Changing an antibody against epoxyqueuosine reductase

Our target is epoxyqueuosine reductase from Chloroflexota: MKRAKRGGYLRNVAVALGNSGEPAAVRVLQGALESDPEPLVRGHSAWALGKLGTAESRRALDSALYKEKDPQVLAEIQSAFKIR

We start from this antibody Fv, with its heavy chain (HC) and light chain (LC) each numbered sequentially: VH: DVQLQESGPSLVKPSQTLSLTCSVTGDPVSRDVWSWIRKFPGNRLEYMGYVHPSGVTLYNPSLKSRISITRDTSKNQYYLDLNSVTTEDTATYYCANLDPQYWGQGTLVTVSA VL: DIVLTQSPATLSVTPGNSVSLSCRASQSIGDMLHWYQQKSHESPRLLIKFADELVSGIPSRFSGSGSGTDFTLSINSVETEDFGMYFCQQRDSLPPTFGGGTKLEIK

Co-folded model of the target and the binder:
């Protein structure tokens, strides 16, 4: 999948899940953060979780500190803790 | 079982660098987030910082550029360097993982002339 | 930085009685709070994650509650091995920070 198309994918997911409720958005973004093969997708997911700012989002970011191995994604996760 | 053991000097003079080693057994140092935490006289705990498996670090802003946390995966160890110490750095130093769930036994370091 | 204020500083209790320890955050931290116990001459031990999740292997007489700014650690029917220091830790902002601790001692 092209980089620009996956970025558009994340934006579209956020809009659609905004219409369906926060819990569903958090679960989709957490799944992407934990498992998506592309670092850009994982990094965008971390940013989006930081913006949502719910308790479940903050737990997902905390858990990802242990799992993430890509330095750029990890920097995104750390930065997401500063978004309030 | 994961076990952590601090080692290093128990006495450091002011203005010197405090250097500690944490030896990790039961888990590769490359697999977890490893931190240093200290407890001051009077029981106040301070999270000093961590090093992630990727090499990314996070340091407590209160320690600014004085702190460095590094690792050596071939020895299964990670390290604390704290520069320019003063008597206010006298504390028990613990190595630990991120939460932390695993803690070392702690080593008292006294900064005194 | 997020400041955690624990009270009381010292709590004296007769074994068999129940106690509650307070931790108050300077701003809302959701449920991003852990509780630790440190007995004399030992390293800290994680008791509770995320305000109310009991860690595997920790006795069920320990429980946690609260969210936002006010959190409580409860010990139902205190046992002699429970005496020591108790610390709360926030994980909502990095680096994590700790409260000043409550000393639980025998009455």

Every structure and outcome here is a model's prediction, and none is a laboratory measurement.

The first trial makes the changes HC L58D, HC D99A, LC S28N and LC F50M. By the model, this design is far less likely to bind than the start. The old residues all touch the target: HC L58 lies against Q78, HC D99 hydrogen-bonds to Y66, the LC S28 backbone bonds to R84, and LC F50 rests on R59. The variant has no reliable pose, so we cannot tell which change matters, and the start remains the running best.

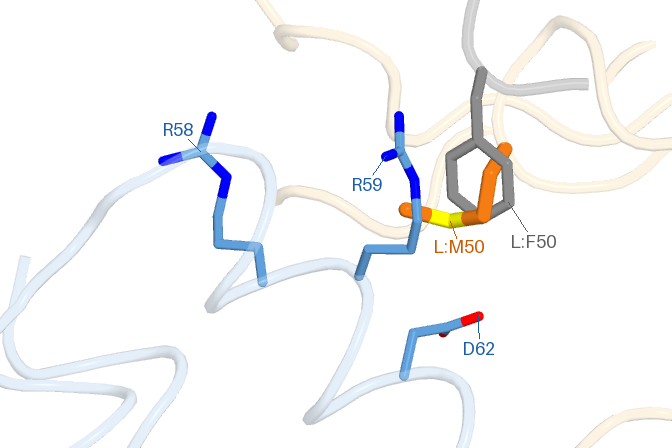
LC F50M near target R58, R59 and D62, with the old side chain gray, the new one orange and target residues blue. Only one of the repeated predictions is pictured each time, with dashes for its possible hydrogen bonds; some don't hold up in repeat predictions, and the text doesn't count them.

Trial 2 tries HC D99G, LC G30L and LC D92Y, and the model finds binding more likely. HC G99 keeps a backbone hydrogen bond to target Y66 while removing a negative charge beside target D62, which plausibly relieves repulsion. LC L30 reaches target T54 and A55, where glycine has no steady contact. LC Y92 gives up salt bridges to target R58 and R84, but lies against R58 and hydrogen-bonds to it. The three changes share the credit, and we carry them all forward.

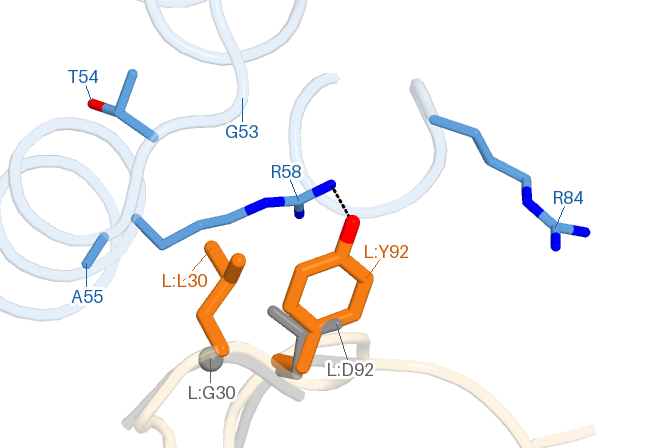
LC D92Y and LC G30L with target T54, A55, R58 and R84.

In trial 3 we have HC D32M with LC L30M, D31F and M32E. Predicted binding becomes much less likely than for the running best, with no dependable pose. LC D31 forms a salt bridge with target R59 that phenylalanine cannot make. LC M32 lies against target R58 and R59, and a glutamate there may come too near the target's acidic D62.

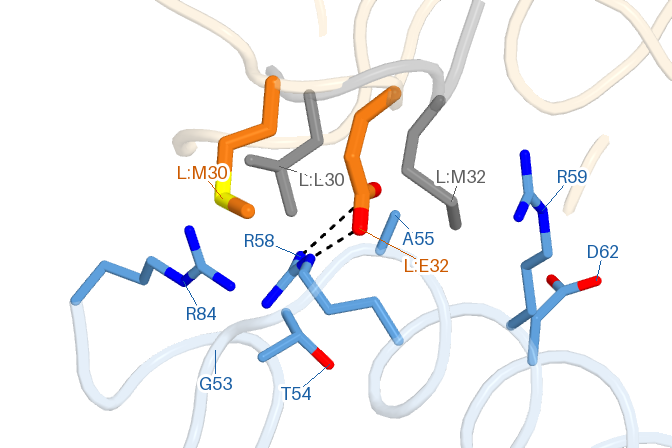
LC L30M and LC M32E with target A55, R58, R59 and D62.

Trial 4 combines HC V56F, LC Y92Q and LC L94G. The model rates it far less likely to bind and cannot place it with confidence. Glycine removes the LC side chain that meets target L65, Q78 and F81, a largely hydrophobic patch. The ring against target R58 also goes, and HC F56 might crowd target P71 and L74.

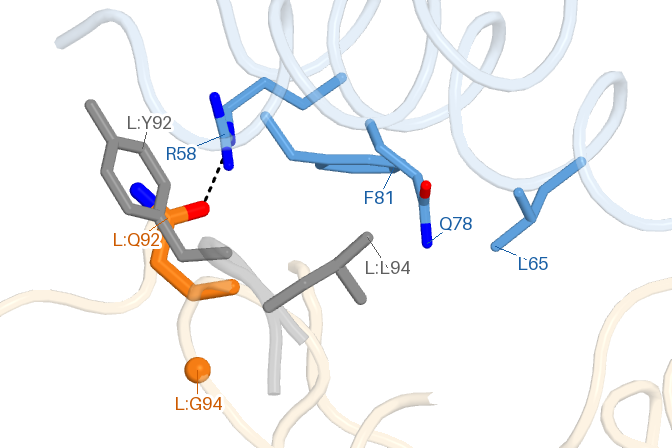
LC Y92Q and LC L94G with target R58, L65, Q78 and F81.

For trial 5, take HC D32F with LC L30I, F50L and R91Y. Binding is much less likely by the model, and the pose is uncertain. In the running best, LC R91 forms a salt bridge with target D62 and a hydrogen bond with target Y66. Tyrosine lacks the charge, making this one suspect among four.

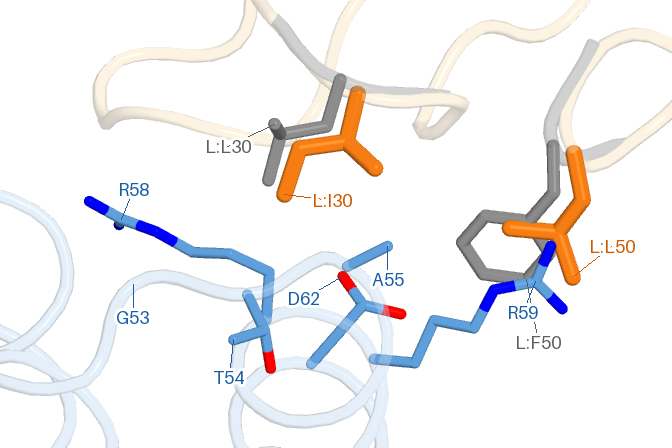
LC L30I and LC F50L, laid onto the earlier design's pose, near target T54, A55 and R59.

Trial 6 puts HC D32L, T57L and G99L together with LC R91Y. This too is far less likely to bind, says the model, which settles on no pose. Target D62 again loses its charged partner, and HC L99 adds bulk where glycine's backbone bonds to target Y66.

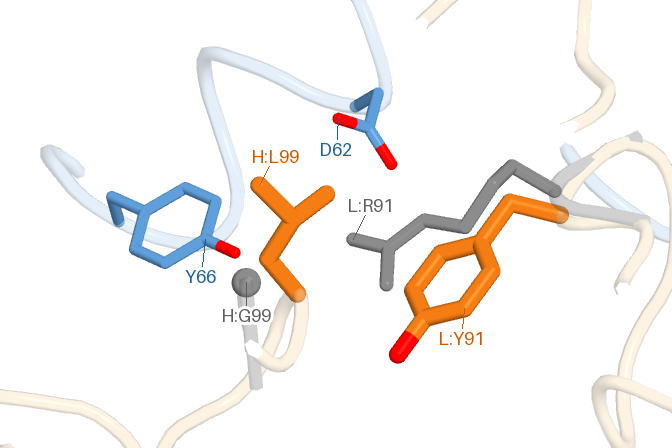
LC R91Y and HC G99L, laid onto the earlier design's pose, near target D62 and Y66.

Trial 7 brings HC Y50L, LC F50S and LC Y92F. The modelled likelihood of binding falls sharply, leaving no trustworthy pose. Leucine cannot reproduce the hydrogen bond from HC Y50 to target Q78, serine offers target R59 little surface, and LC F92 lacks tyrosine's hydroxyl near target R58.

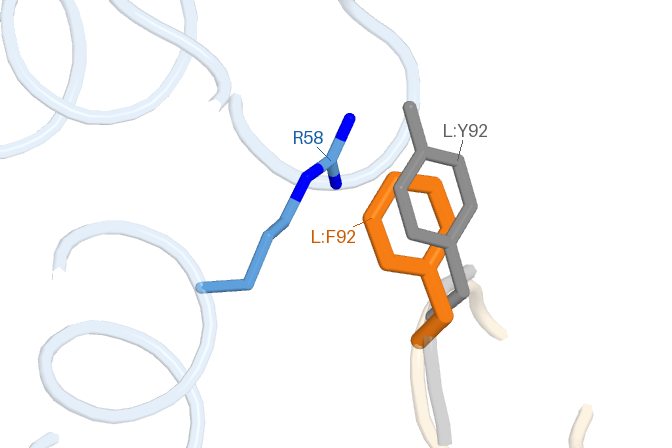
LC Y92F, laid onto the earlier design's pose, beside target R58.

Trial 8 is LC Y92F alone, and the model finds it about as likely to bind as the running best. The side-chain hydrogen bond to target R58 goes, while the packing and backbone bond remain. So the hydroxyl seems dispensable, and trial 7's drop probably comes from its other changes. We keep the tyrosine.

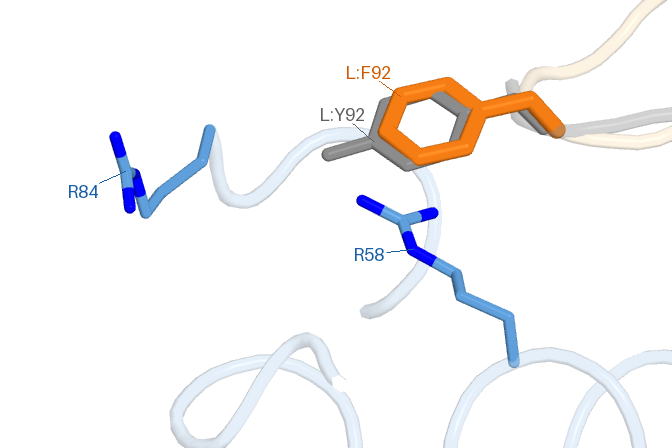
LC Y92F with target R58 and R84.

Now trial 9: HC H52K, HC V56R and LC L30Q. The prediction is a design far less likely to bind, with no clear pose. HC H52 hydrogen-bonds to the target backbone at L65 and E68, and HC V56 sits on target P71 and L74. Long, positive side chains may fit poorly on that nonpolar patch, especially near target K69.

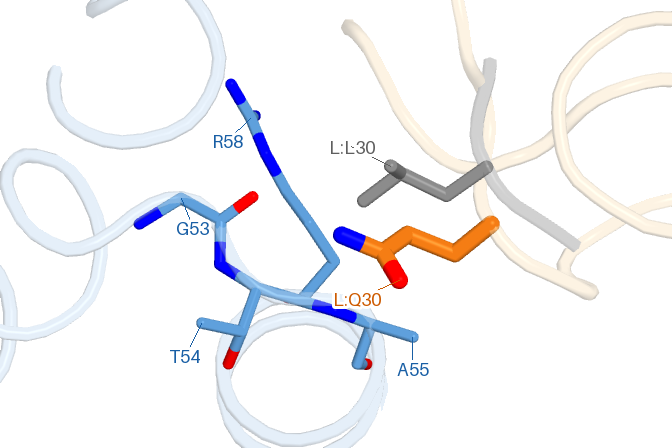
LC L30Q, laid onto the earlier design's pose, near target T54, A55 and R58.

With HC V33Y, HC Y50Q and LC L30D, trial 10 is much less likely to bind in the model's view. Its pose is unresolved, so we can only infer causes. A large ring replaces a valine that grazes target L65 and Y66, the shorter glutamine may not reach target Q78, and a charge replaces the leucine against target T54 and A55.

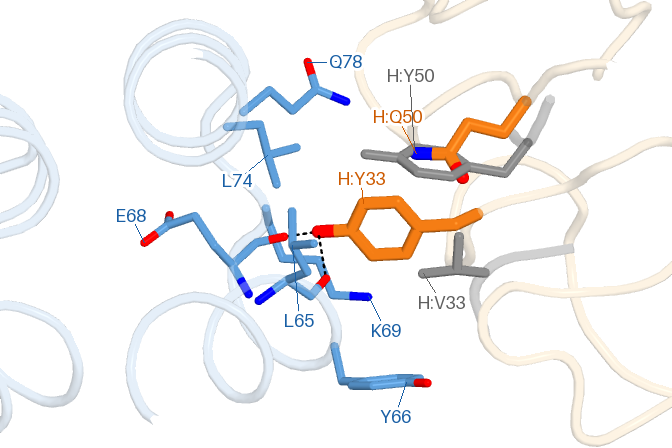
HC V33Y and HC Y50Q with target L65, Y66, L74 and Q78.

Trial 11 makes one change, LC P95V, and the model judges it more likely to bind. Neither proline nor valine steadily touches the target. Meanwhile HC L58 leaves target Q78, and LC Y92 loses its side-chain hydrogen bond to target R58. The contacts do not explain the gain, though replacing proline may let the third LC binding loop settle differently. This becomes the running best.

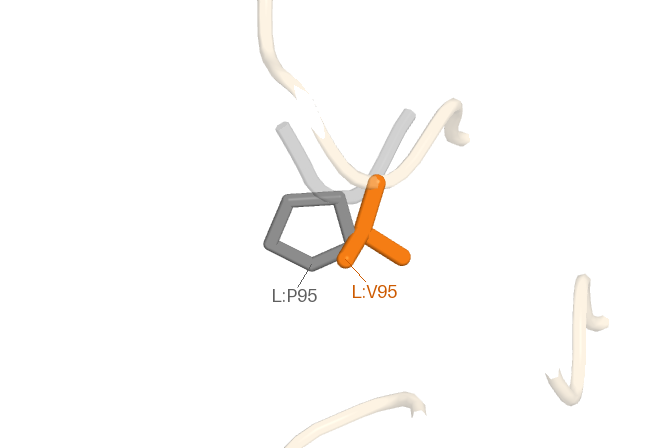
LC P95V, with no target residue close enough to draw.

Trial 12 introduces HC D32W, HC S54Q, LC Q27E and LC Y92S. By the model, binding is less likely. LC S92 keeps the backbone bond to target R58 but loses the packing, which hints that the ring is useful. HC H52 also loses its bond to the backbone of target L65, and LC E27 has no steady contact. HC Q54 does rest on target P71, while HC W32, for all its size, only brushes target Y66.

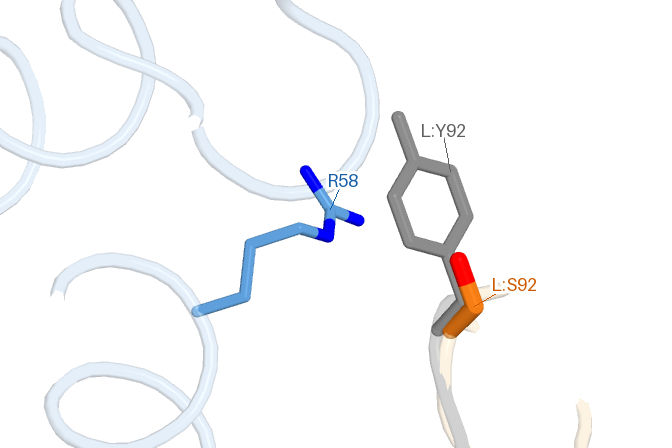
LC Y92S beside target R58.

Trial 13, HC S54T, leaves the predicted likelihood of binding essentially unchanged. Threonine's extra methyl turns glancing contact into packing against target K69 and P71. But HC V56 comes off target P71 and HC L98 off target L65, so the effects may cancel. The running best stays as it is.

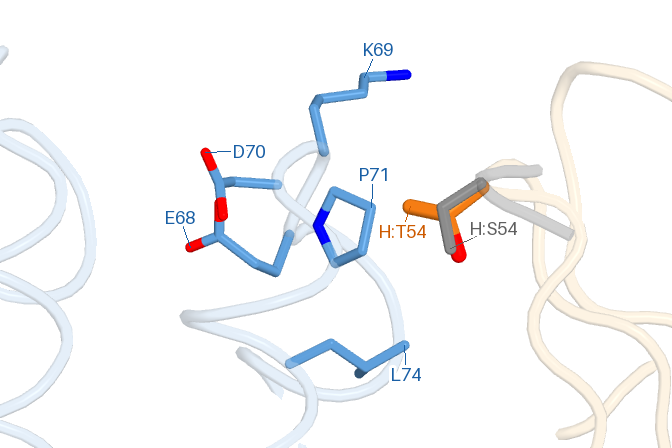
HC S54T with target K69, P71 and L74.

In trial 14 the changes are HC D32S, LC F50E and LC E53D. The model makes binding far less likely and offers no firm pose. LC F50 and E53 both engage target R59, one by packing and the other by a salt bridge. Another acid may be a poor substitute for the ring, and the shorter aspartate may fall out of reach.

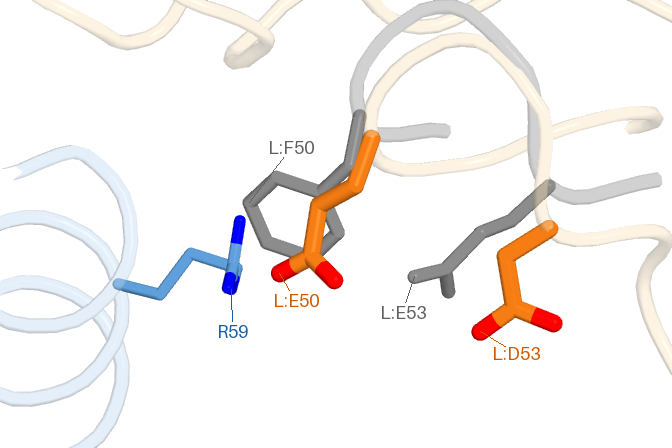
LC F50E and LC E53D beside target R59.

Trial 15 tests LC R91F by itself. It is far less likely to bind by the model, with no convincing pose. Phenylalanine cannot form arginine's salt bridge to target D62. Both trials containing LC R91Y fare similarly, so we can infer that this charge pair helps anchor the interface.

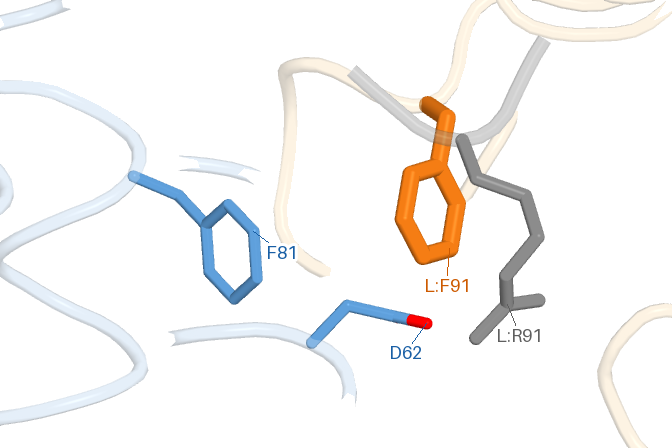
LC R91F with target D62 and F81.

Trial 16 groups HC P28L, P53L and S54T with LC P96S. The result is more likely to bind, according to the model. HC L53 lies against target K67 and K69, where proline has no steady contact, and lysine's long hydrocarbon stem can suit a leucine. HC T54 meets target K69 and P71 as HC V56 leaves P71. HC L28 and LC S96 make no lasting contact. Since HC S54T alone is neutral, the proline replacements probably contribute, though none is isolated. All four changes enter the running best.

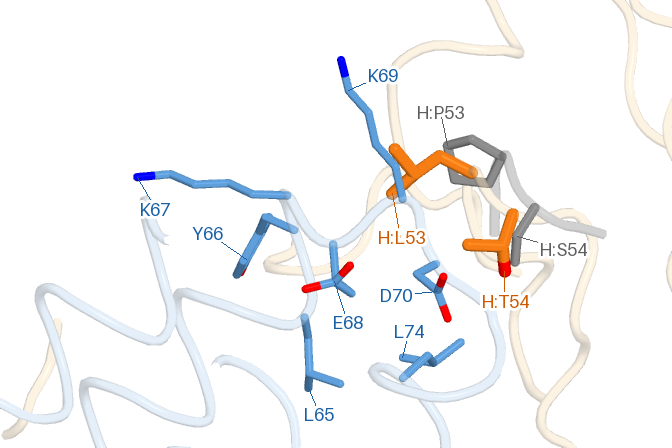
HC S54T and HC P53L with target Y66, K67, K69 and L74.

Trial 17 is HC V33Y on its own, and predicted binding becomes less likely. Tyrosine presses against target L65 and Y66, which valine only skims, but HC L98 loses its contact with L65. The larger side chain may be displacing a useful neighbor, so valine stays.

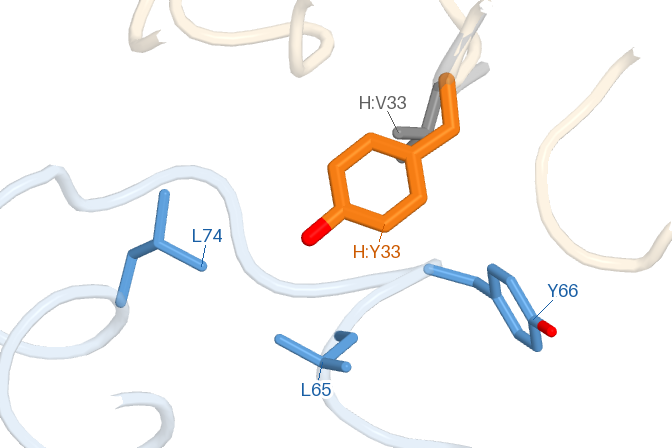
HC V33Y with target L65, Y66 and L74.

Trial 18 restores three starting residues through HC T54S, HC G99D and LC D92 in place of tyrosine, that is, LC Y92D. The model considers it less likely to bind than the running best. HC S54 loses target P71, and HC D99 puts a negative charge near target D62 while losing the backbone bond to target Y66. LC D92 trades packing on target R58 for salt bridges to R58 and R84. Those bridges, even with new contacts from HC L53 to target Y66 and LC S28 to target R84, apparently do not compensate.

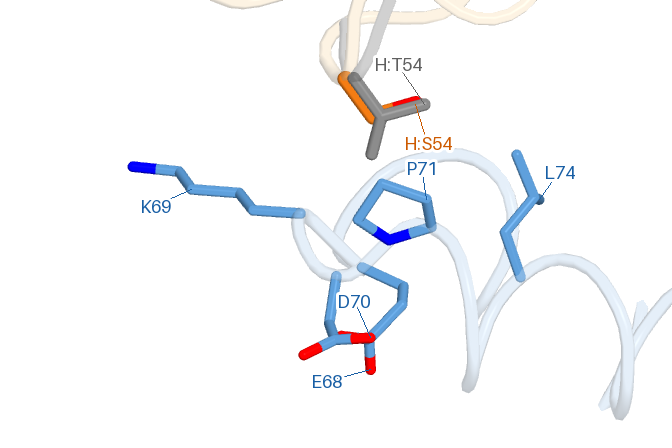
HC T54S with target K69, P71 and L74.

The best design overall is that of trial 16, far more likely to bind than the start by the model, and with a confidently predicted interface. It carries HC P28L, P53L, S54T and D99G, and LC G30L, D92Y, P95V and P96S.

Its sequence is: VH: DVQLQESGPSLVKPSQTLSLTCSVTGDLVSRDVWSWIRKFPGNRLEYMGYVHLTGVTLYNPSLKSRISITRDTSKNQYYLDLNSVTTEDTATYYCANLGPQYWGQGTLVTVSA VL: DIVLTQSPATLSVTPGNSVSLSCRASQSILDMLHWYQQKSHESPRLLIKFADELVSGIPSRFSGSGSGTDFTLSINSVETEDFGMYFCQQRYSLVSTFGGGTKLEIK

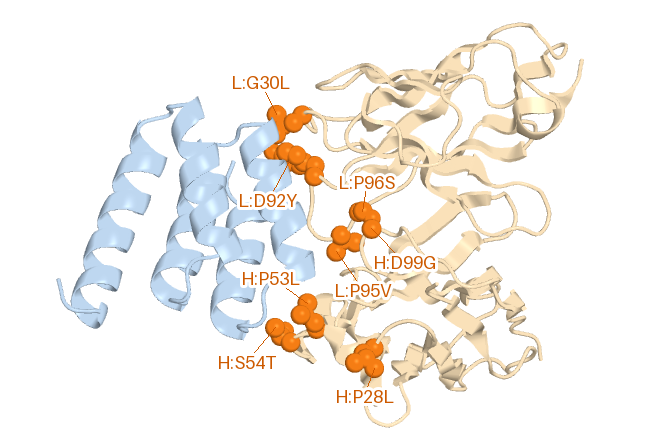
The whole final complex, with the target pale blue, the binder pale orange and side chains that differ from the start as orange spheres.

So what does this target want? The predictions most clearly favor arginine at LC 91, opposite target D62. Around target R59 they favor both charge and packing, from acidic LC D31 and E53 and nonpolar LC M32 and F50. Target R58 appears to suit an aromatic ring at LC 92, with or without a hydroxyl, while leucines at LC 30 and 94 cover target A55 and F81 respectively.

On the heavy chain, the favored design has HC Y50 and H52 hydrogen-bonding to target Q78 and the L65 backbone. Uncharged HC L53, T54 and V56 follow the target from K67 to L74, and HC L98 and a small HC G99 meet target Y66. Most of these preferences rest on grouped changes and remain tentative, although valine at LC 95 is favored by itself, without steady target contact.

The predictions argue against an aromatic residue at LC 91 or a tyrosine at HC 33. Less certainly, they argue against placing an acid near target D62, putting positive charges beside target P71 and L74, or trimming the side chains that cover target R58, R59 and F81.